Tuning a minibinder against a DUF4242 domain-containing protein

The target is a DUF4242 domain-containing protein from Mycobacteriaceae, and the binder is an 86-residue minibinder. All structures and binding effects described here are inferred by computation, and none has been measured.

Target sequence: MLTADAPSSCCLAEWYLPDLTDELIDIYVARLVTASAAMRAEGADVHLMLTVAVPGDEVLYGVFDGCDPETVERTCERAGLTPERLSGKVGTRILHASESP

Starting design: SPKKLYEFEIELPRRTPGKEPRRTAKPRVLAPSSVAEIESVEIKPEGDFVKLILRLWATEDFAERIRKELENSGVKFSVRELKEEN

The starting design lays its second strand alongside a target strand, with binder Lys26, Arg28 and the loop residue Leu30 making backbone hydrogen bonds to target Ala53, Thr51 and Met49. Binder Leu12, Ile43, Leu52 and Leu54 rest against target Tyr61, Val54, Val52 and Leu50, respectively, while the binder's first helix meets target Cys11, Met49, Asp65 and Lys89. Salt bridges join binder Arg15, Arg28 and Arg65 to target Glu84, Asp26 and Asp65.

Each candidate makes one mutation in the binder and is compared with the baseline, the best design up to that point.

1. Ser73→Leu is predicted to be unfavorable against this target. Serine, in the first helix, only grazes the target, whereas leucine presses against target Cys10, Cys11 and Leu12. However, binder Asn72 loses its backbone hydrogen bond to target Lys89, suggesting that the larger side chain nudges the helix out of place. Ser73 stays.

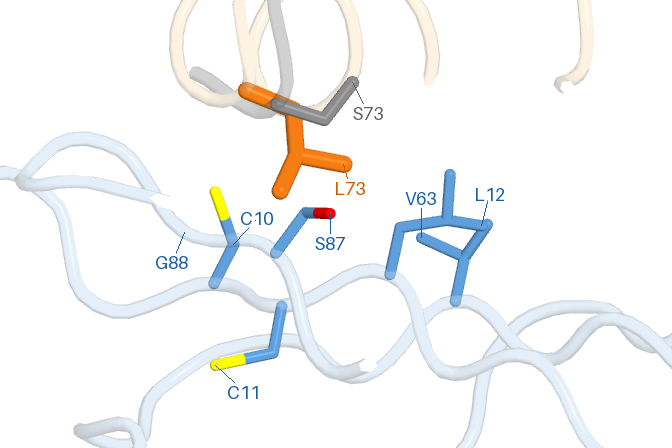
Ser73→Leu, with the old side chain in gray, the new one in orange, and target residues including Cys10, Cys11 and Leu12 in blue. Dashes in these pictures mark polar contacts in a single prediction; the description keeps to bonds found in a majority of the models.

2. Arg65→Val likely leaves complex formation unaffected. This helix position gives up its salt bridge to target Asp65, but valine still touches both that residue and target Met49. The charge pair appears dispensable, as salt bridges can be when water competes for them. The baseline keeps Arg65.

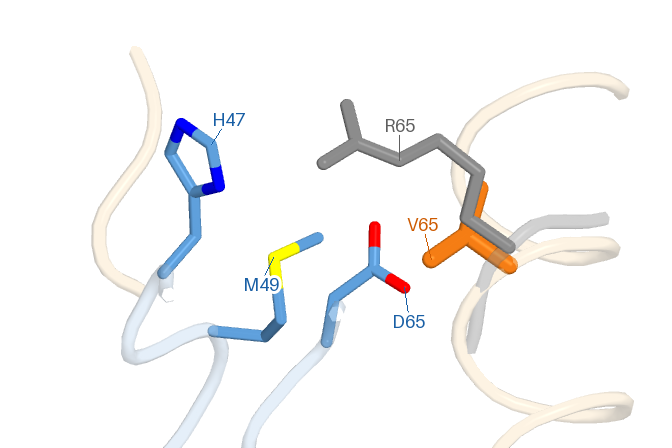
Arg65→Val beside target His47, Met49 and Asp65.

3. With Arg65→Trp in place, predicted binding falls sharply. Arginine lies against target Met49 and pairs with Asp65, but the tryptophan candidate cannot be placed reliably on the target, so its contacts are unknown. A broad, rigid ring may not fit where a flexible chain does. The mutation is dropped.

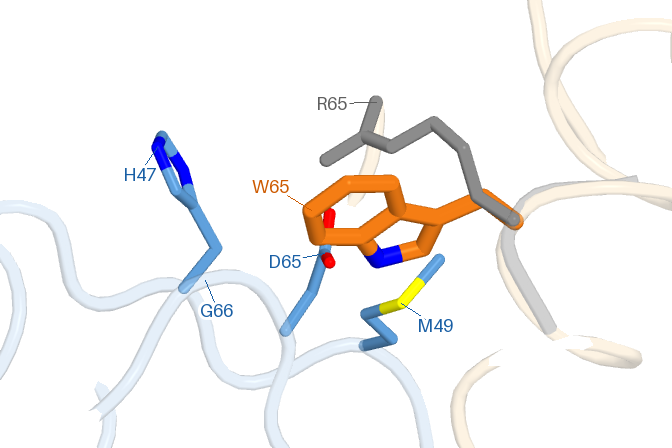
Arg65→Trp laid onto the baseline pose, with target His47, Met49, Asp65 and Gly66.

4. Within the binder, the Arg28→Gly change greatly decreases its expected affinity for the target. Arg28 sits in the second strand, bonding to the backbone of target Thr51, leaning on target Val29 and pairing with Asp26. No dependable bound arrangement emerges with glycine, which removes the side chain and may also loosen the strand. Arg28 stays.

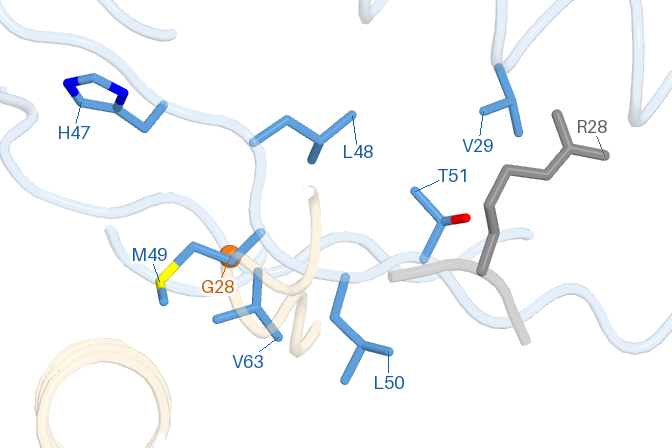
Arg28→Gly laid onto the baseline pose, with target Val29, Met49, Leu50 and Thr51.

5. Pro27→Val comes out as favorable in the modelled complex. Proline, in the second strand, only brushes target Thr51 and Val52, while valine settles against Val52. Binder Leu12 also reaches that residue, and binder Arg14 gains a salt bridge to target Asp57. Valine generally suits a strand much better than proline, so both backbone shape and packing may contribute. This becomes the baseline.

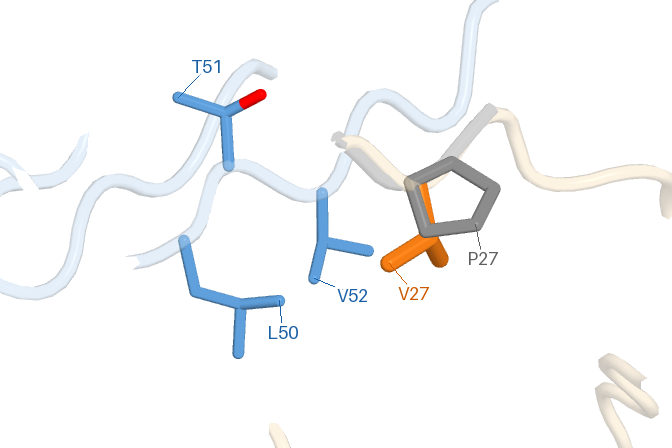
Pro27→Val beside target Leu50, Val52 and Thr51.

6. Ile66→Gln likely disfavors complex formation, and by a wide margin. This helix isoleucine makes only glancing contact with target Met49, and the candidate yields no trustworthy complex. So little contact does not explain so large a loss. Perhaps polar glutamine disturbs the binder's own hydrophobic packing. Ile66 is retained.

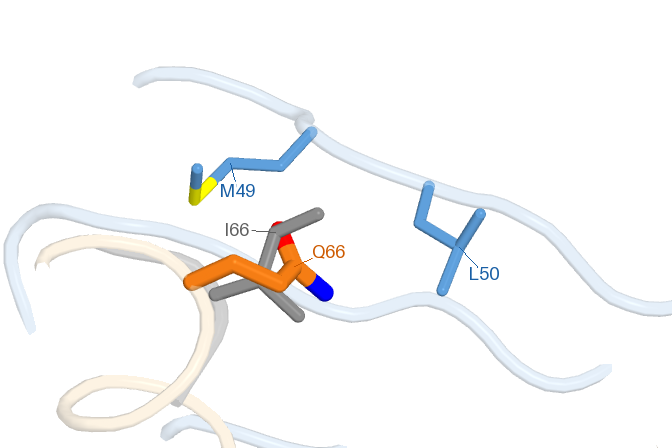
Ile66→Gln laid onto the baseline pose, with target Met49 and Leu50.

7. With Val50→Tyr in place, predicted binding rises. From the fourth strand, valine hardly reaches target Asp57. Tyrosine lies against target Val54, Asp57 and Tyr61 and forms a hydrogen bond to Asp57. A ring tipped with a hydroxyl seems well matched to this partly greasy, partly acidic patch. Tyr50 joins Val27 in the baseline.

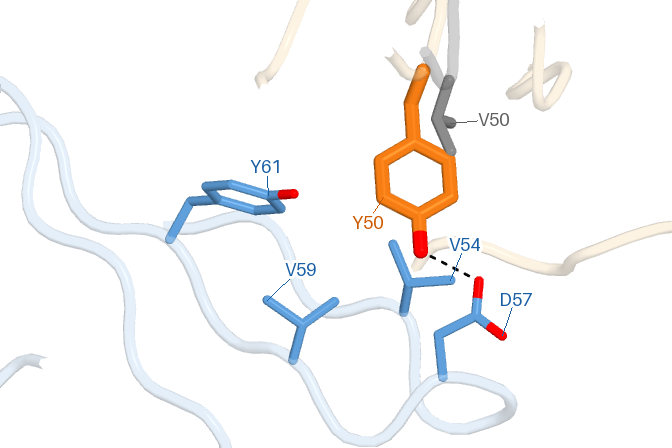
Val50→Tyr among target Val54, Asp57, Val59 and Tyr61.

8. The Glu69→Ala change increases the binder's computed affinity for the target. The helix glutamate hydrogen-bonds to the backbone of target Gly66 but holds its negative charge close to target Asp65. Alanine rests on target Cys10 instead, and binder Arg15 regains its salt bridge to target Glu84. Relief of repulsion and a compact fit plausibly outweigh the lost bond. Ala69 is carried forward.

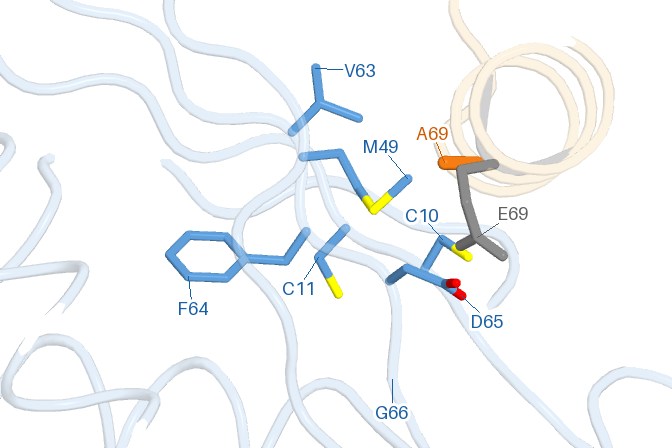
Glu69→Ala with target Cys10, Cys11, Asp65 and Gly66.

9. For Ala69→Lys, the prediction is unfavorable. Lysine forms a salt bridge with target Asp65 and touches Met49, but gives up alanine's contact with target Cys10. Since alanine outranks both glutamate and lysine, a small, uncharged side chain appears to matter more here than a complementary charge. Ala69 stays.

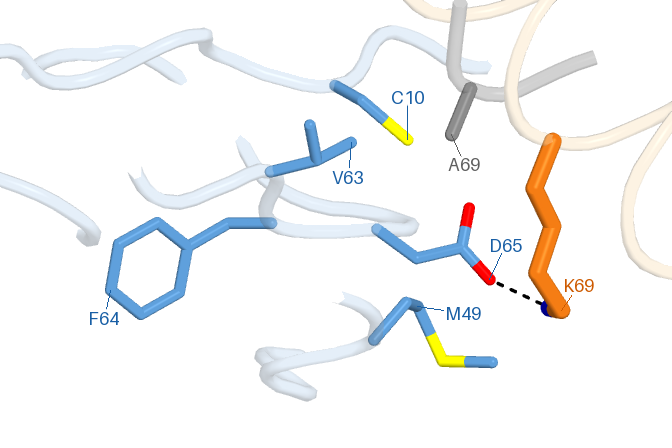
Ala69→Lys with target Cys10, Met49 and Asp65.

10. Lys68→Arg is expected to leave complex formation about as it is. Lysine at this helix position has no lasting contact with the target, and arginine merely skims target Cys10. Swapping one positive residue for another at the fringe seems to change little, and the baseline keeps Lys68.

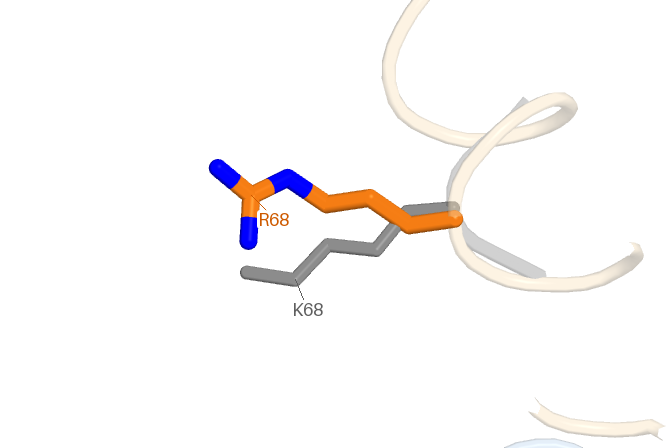
Lys68→Arg, with no target residue close enough to be drawn.

11. With Ser73→Val in place, modelled binding stays level. In the current baseline serine rests on target Leu12. Valine adds target Cys10 and Cys11 and a backbone hydrogen bond to Lys89, while binder Arg28 loses its packing against target Val29. These shifts may cancel out. As with leucine, extra contact brings no net gain, so Ser73 remains.

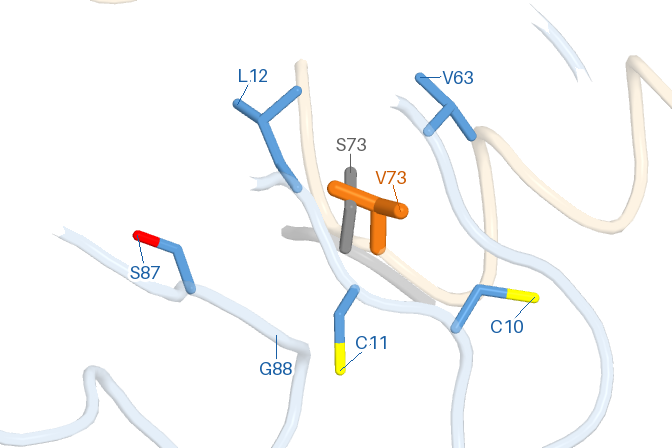
Ser73→Val beside target Cys10, Cys11 and Leu12.

12. Within the binder, the Arg14→His change does not appreciably alter predicted affinity. This loop position loses its salt bridge to target Asp57, and histidine only grazes target Glu14, Tyr16 and Tyr61. Gains elsewhere may compensate: binder Glu71 pairs with target Lys89, and binder Leu12 meets the target's own Leu12. Arg14 stays.

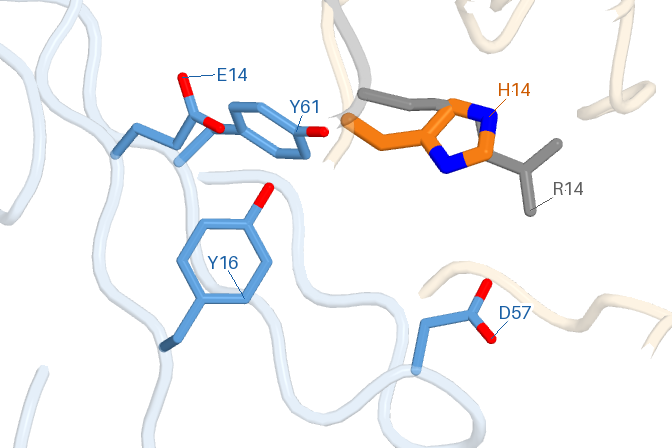
Arg14→His with target Glu14, Tyr16, Asp57 and Tyr61.

13. Arg15→Phe has essentially no computed effect on binding. The loop arginine lies against target Tyr16 and pairs with Glu84. Phenylalanine loses the salt bridge but keeps the packing and adds a hydrogen bond from its backbone to Tyr16, which looks like an even trade. The baseline retains Arg15.

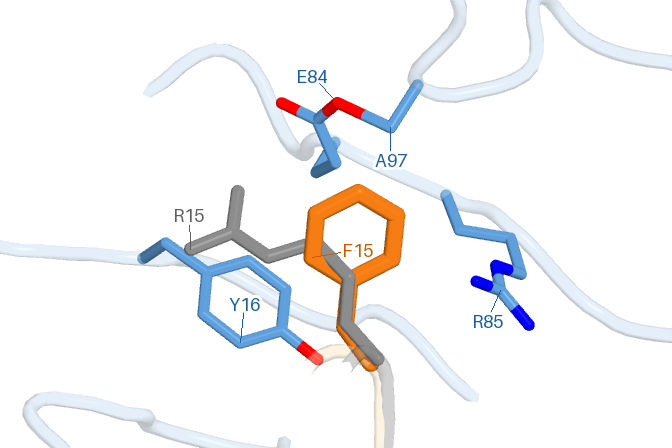
Arg15→Phe beside target Tyr16 and Glu84.

14. Val29→Lys likely disfavors complex formation. In this second-strand position, either residue makes only faint contact with target Met49 and Leu50, and the candidate even gains packing elsewhere, so the contacts do not explain the result. Branched, hydrophobic valine may support the binder's strand better. Binder Val29 stays.

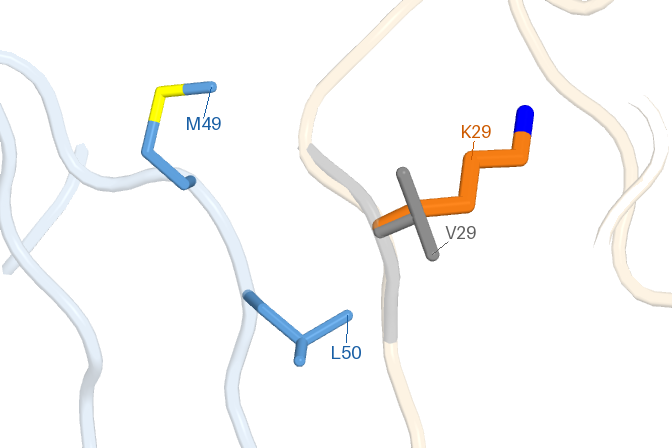
Val29→Lys beside target Met49 and Leu50.

15. With Leu30→Ile in place, expected binding holds steady. Isoleucine preserves this loop position's backbone hydrogen bond to target Met49 and its packing against target Val33, Leu48 and Met49. Contact with target Leu50 goes, as does that between binder Arg28 and target Val29, but a similar hydrophobic side chain apparently suffices. Leu30 is kept.

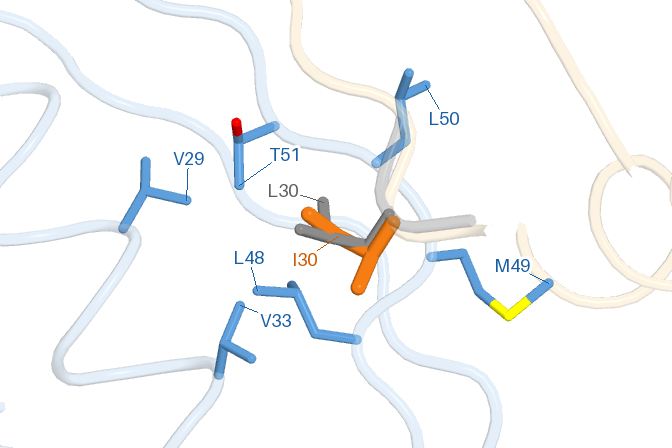
Leu30→Ile among target Val33, Leu48, Met49 and Leu50.

16. The Leu52→Thr change decreases the binder's predicted affinity for the target. Leucine reaches from the fourth strand to target Val52, whereas the shorter, more polar threonine holds no stable contact. Binder Leu12 and Val75 pick up target Leu12, but this seems not to replace the lost hydrophobic cover. Leu52 stays.

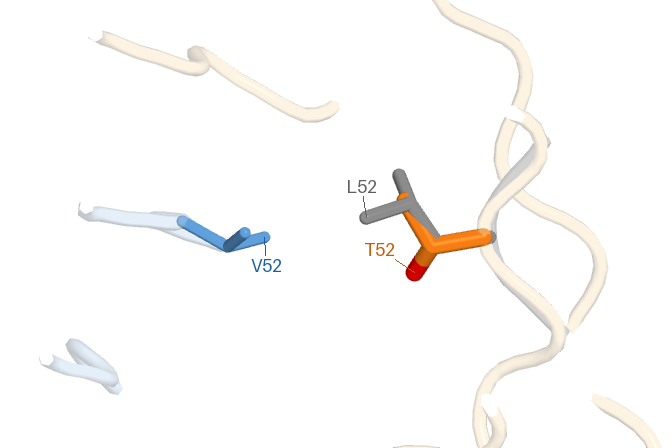
Leu52→Thr beside target Val52.

17. Phe62→Asp is modelled as unfavorable against the target. The helix phenylalanine lies on target Met49, a good partner for an aromatic ring, while aspartate makes no persistent contact. Binder Arg23 also lets go of target Val54 and Asp57, although binder Arg28 gains contacts with target Asp22 and Ile25. Losing the nonpolar packing is a plausible cause, and Phe62 remains.

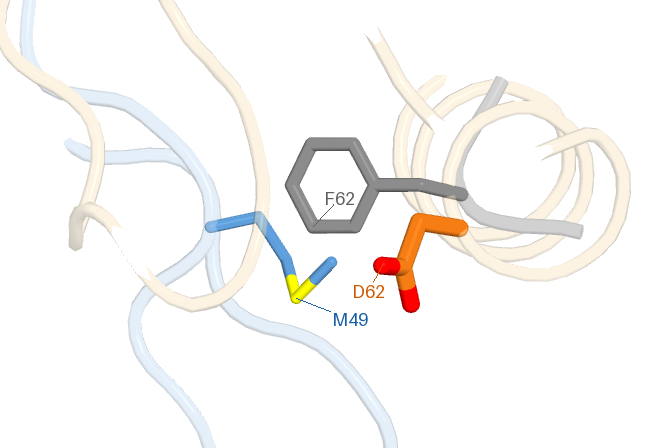
Phe62→Asp beside target Met49.

18. Arg65→Glu likely makes little difference to complex formation. Glutamate loses the salt bridge to target Asp65 and only brushes Met49. Binder Arg14 and Asn72 lose their bonds to target Asp57 and Lys89, perhaps offset by new packing from binder Ile66, Ser73 and Val75. With valine also tolerated and tryptophan not, position 65 seems more sensitive to bulk than to charge. Arg65 stays.

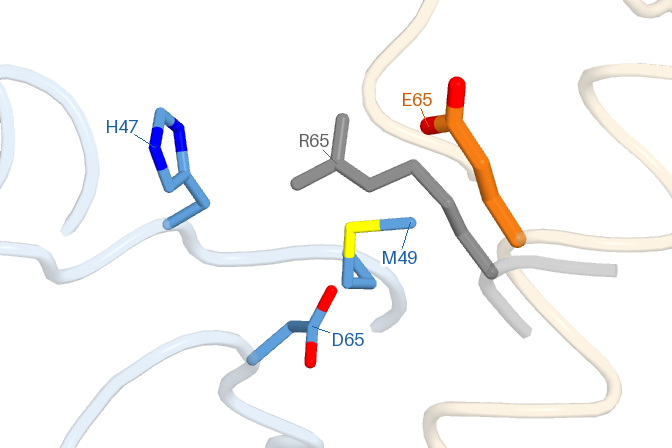
Arg65→Glu beside target His47, Met49 and Asp65.

The best design overall is candidate 8, carrying Pro27→Val/Val50→Tyr/Glu69→Ala. It is predicted to bind far better than the start, and its interface is modelled with confidence.

Final design: SPKKLYEFEIELPRRTPGKEPRRTAKVRVLAPSSVAEIESVEIKPEGDFYKLILRLWATEDFAERIRKALENSGVKFSVRELKEEN

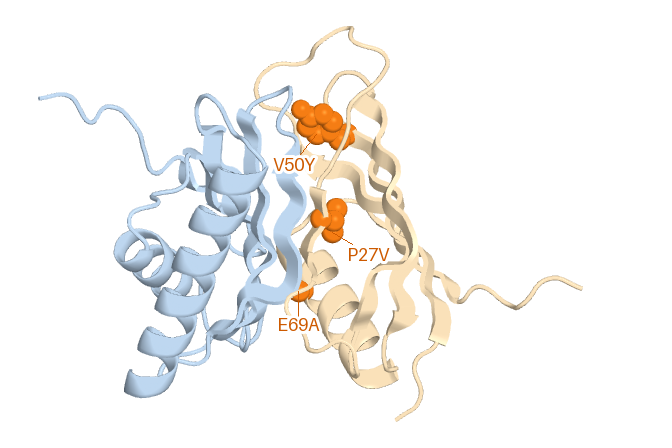
The whole final complex, with the target in pale blue, the binder in pale orange, and the side chains of Pro27→Val/Val50→Tyr/Glu69→Ala as orange spheres.

The predictions favor a binder that pairs its backbone with the target strand from Met49 to Ala53 and surrounds that pairing with hydrophobic side chains. Binder Val27 and Leu52 cover target Val52, while binder Phe62 and a leucine or isoleucine at position 30 cover target Met49. Binder Arg28 adds packing and a salt bridge to target Asp26, and Tyr50 has the reach and the hydroxyl to engage the patch around target Asp57. In the helix, a small alanine at position 69 is preferred next to target Cys10.

The predictions argue against proline at binder position 27, glycine at 28, and the polar or charged replacements tried at 29, 52, 62 and 66, even where the original residue hardly meets the target. They also disfavor tryptophan at 65, leucine at 73, and a long side chain of either charge at 69. The salt bridges from binder positions 14, 15 and 65 can each be traded away at little computed cost, so the predicted priorities are an intact strand pairing, close hydrophobic packing around it and an uncrowded helix.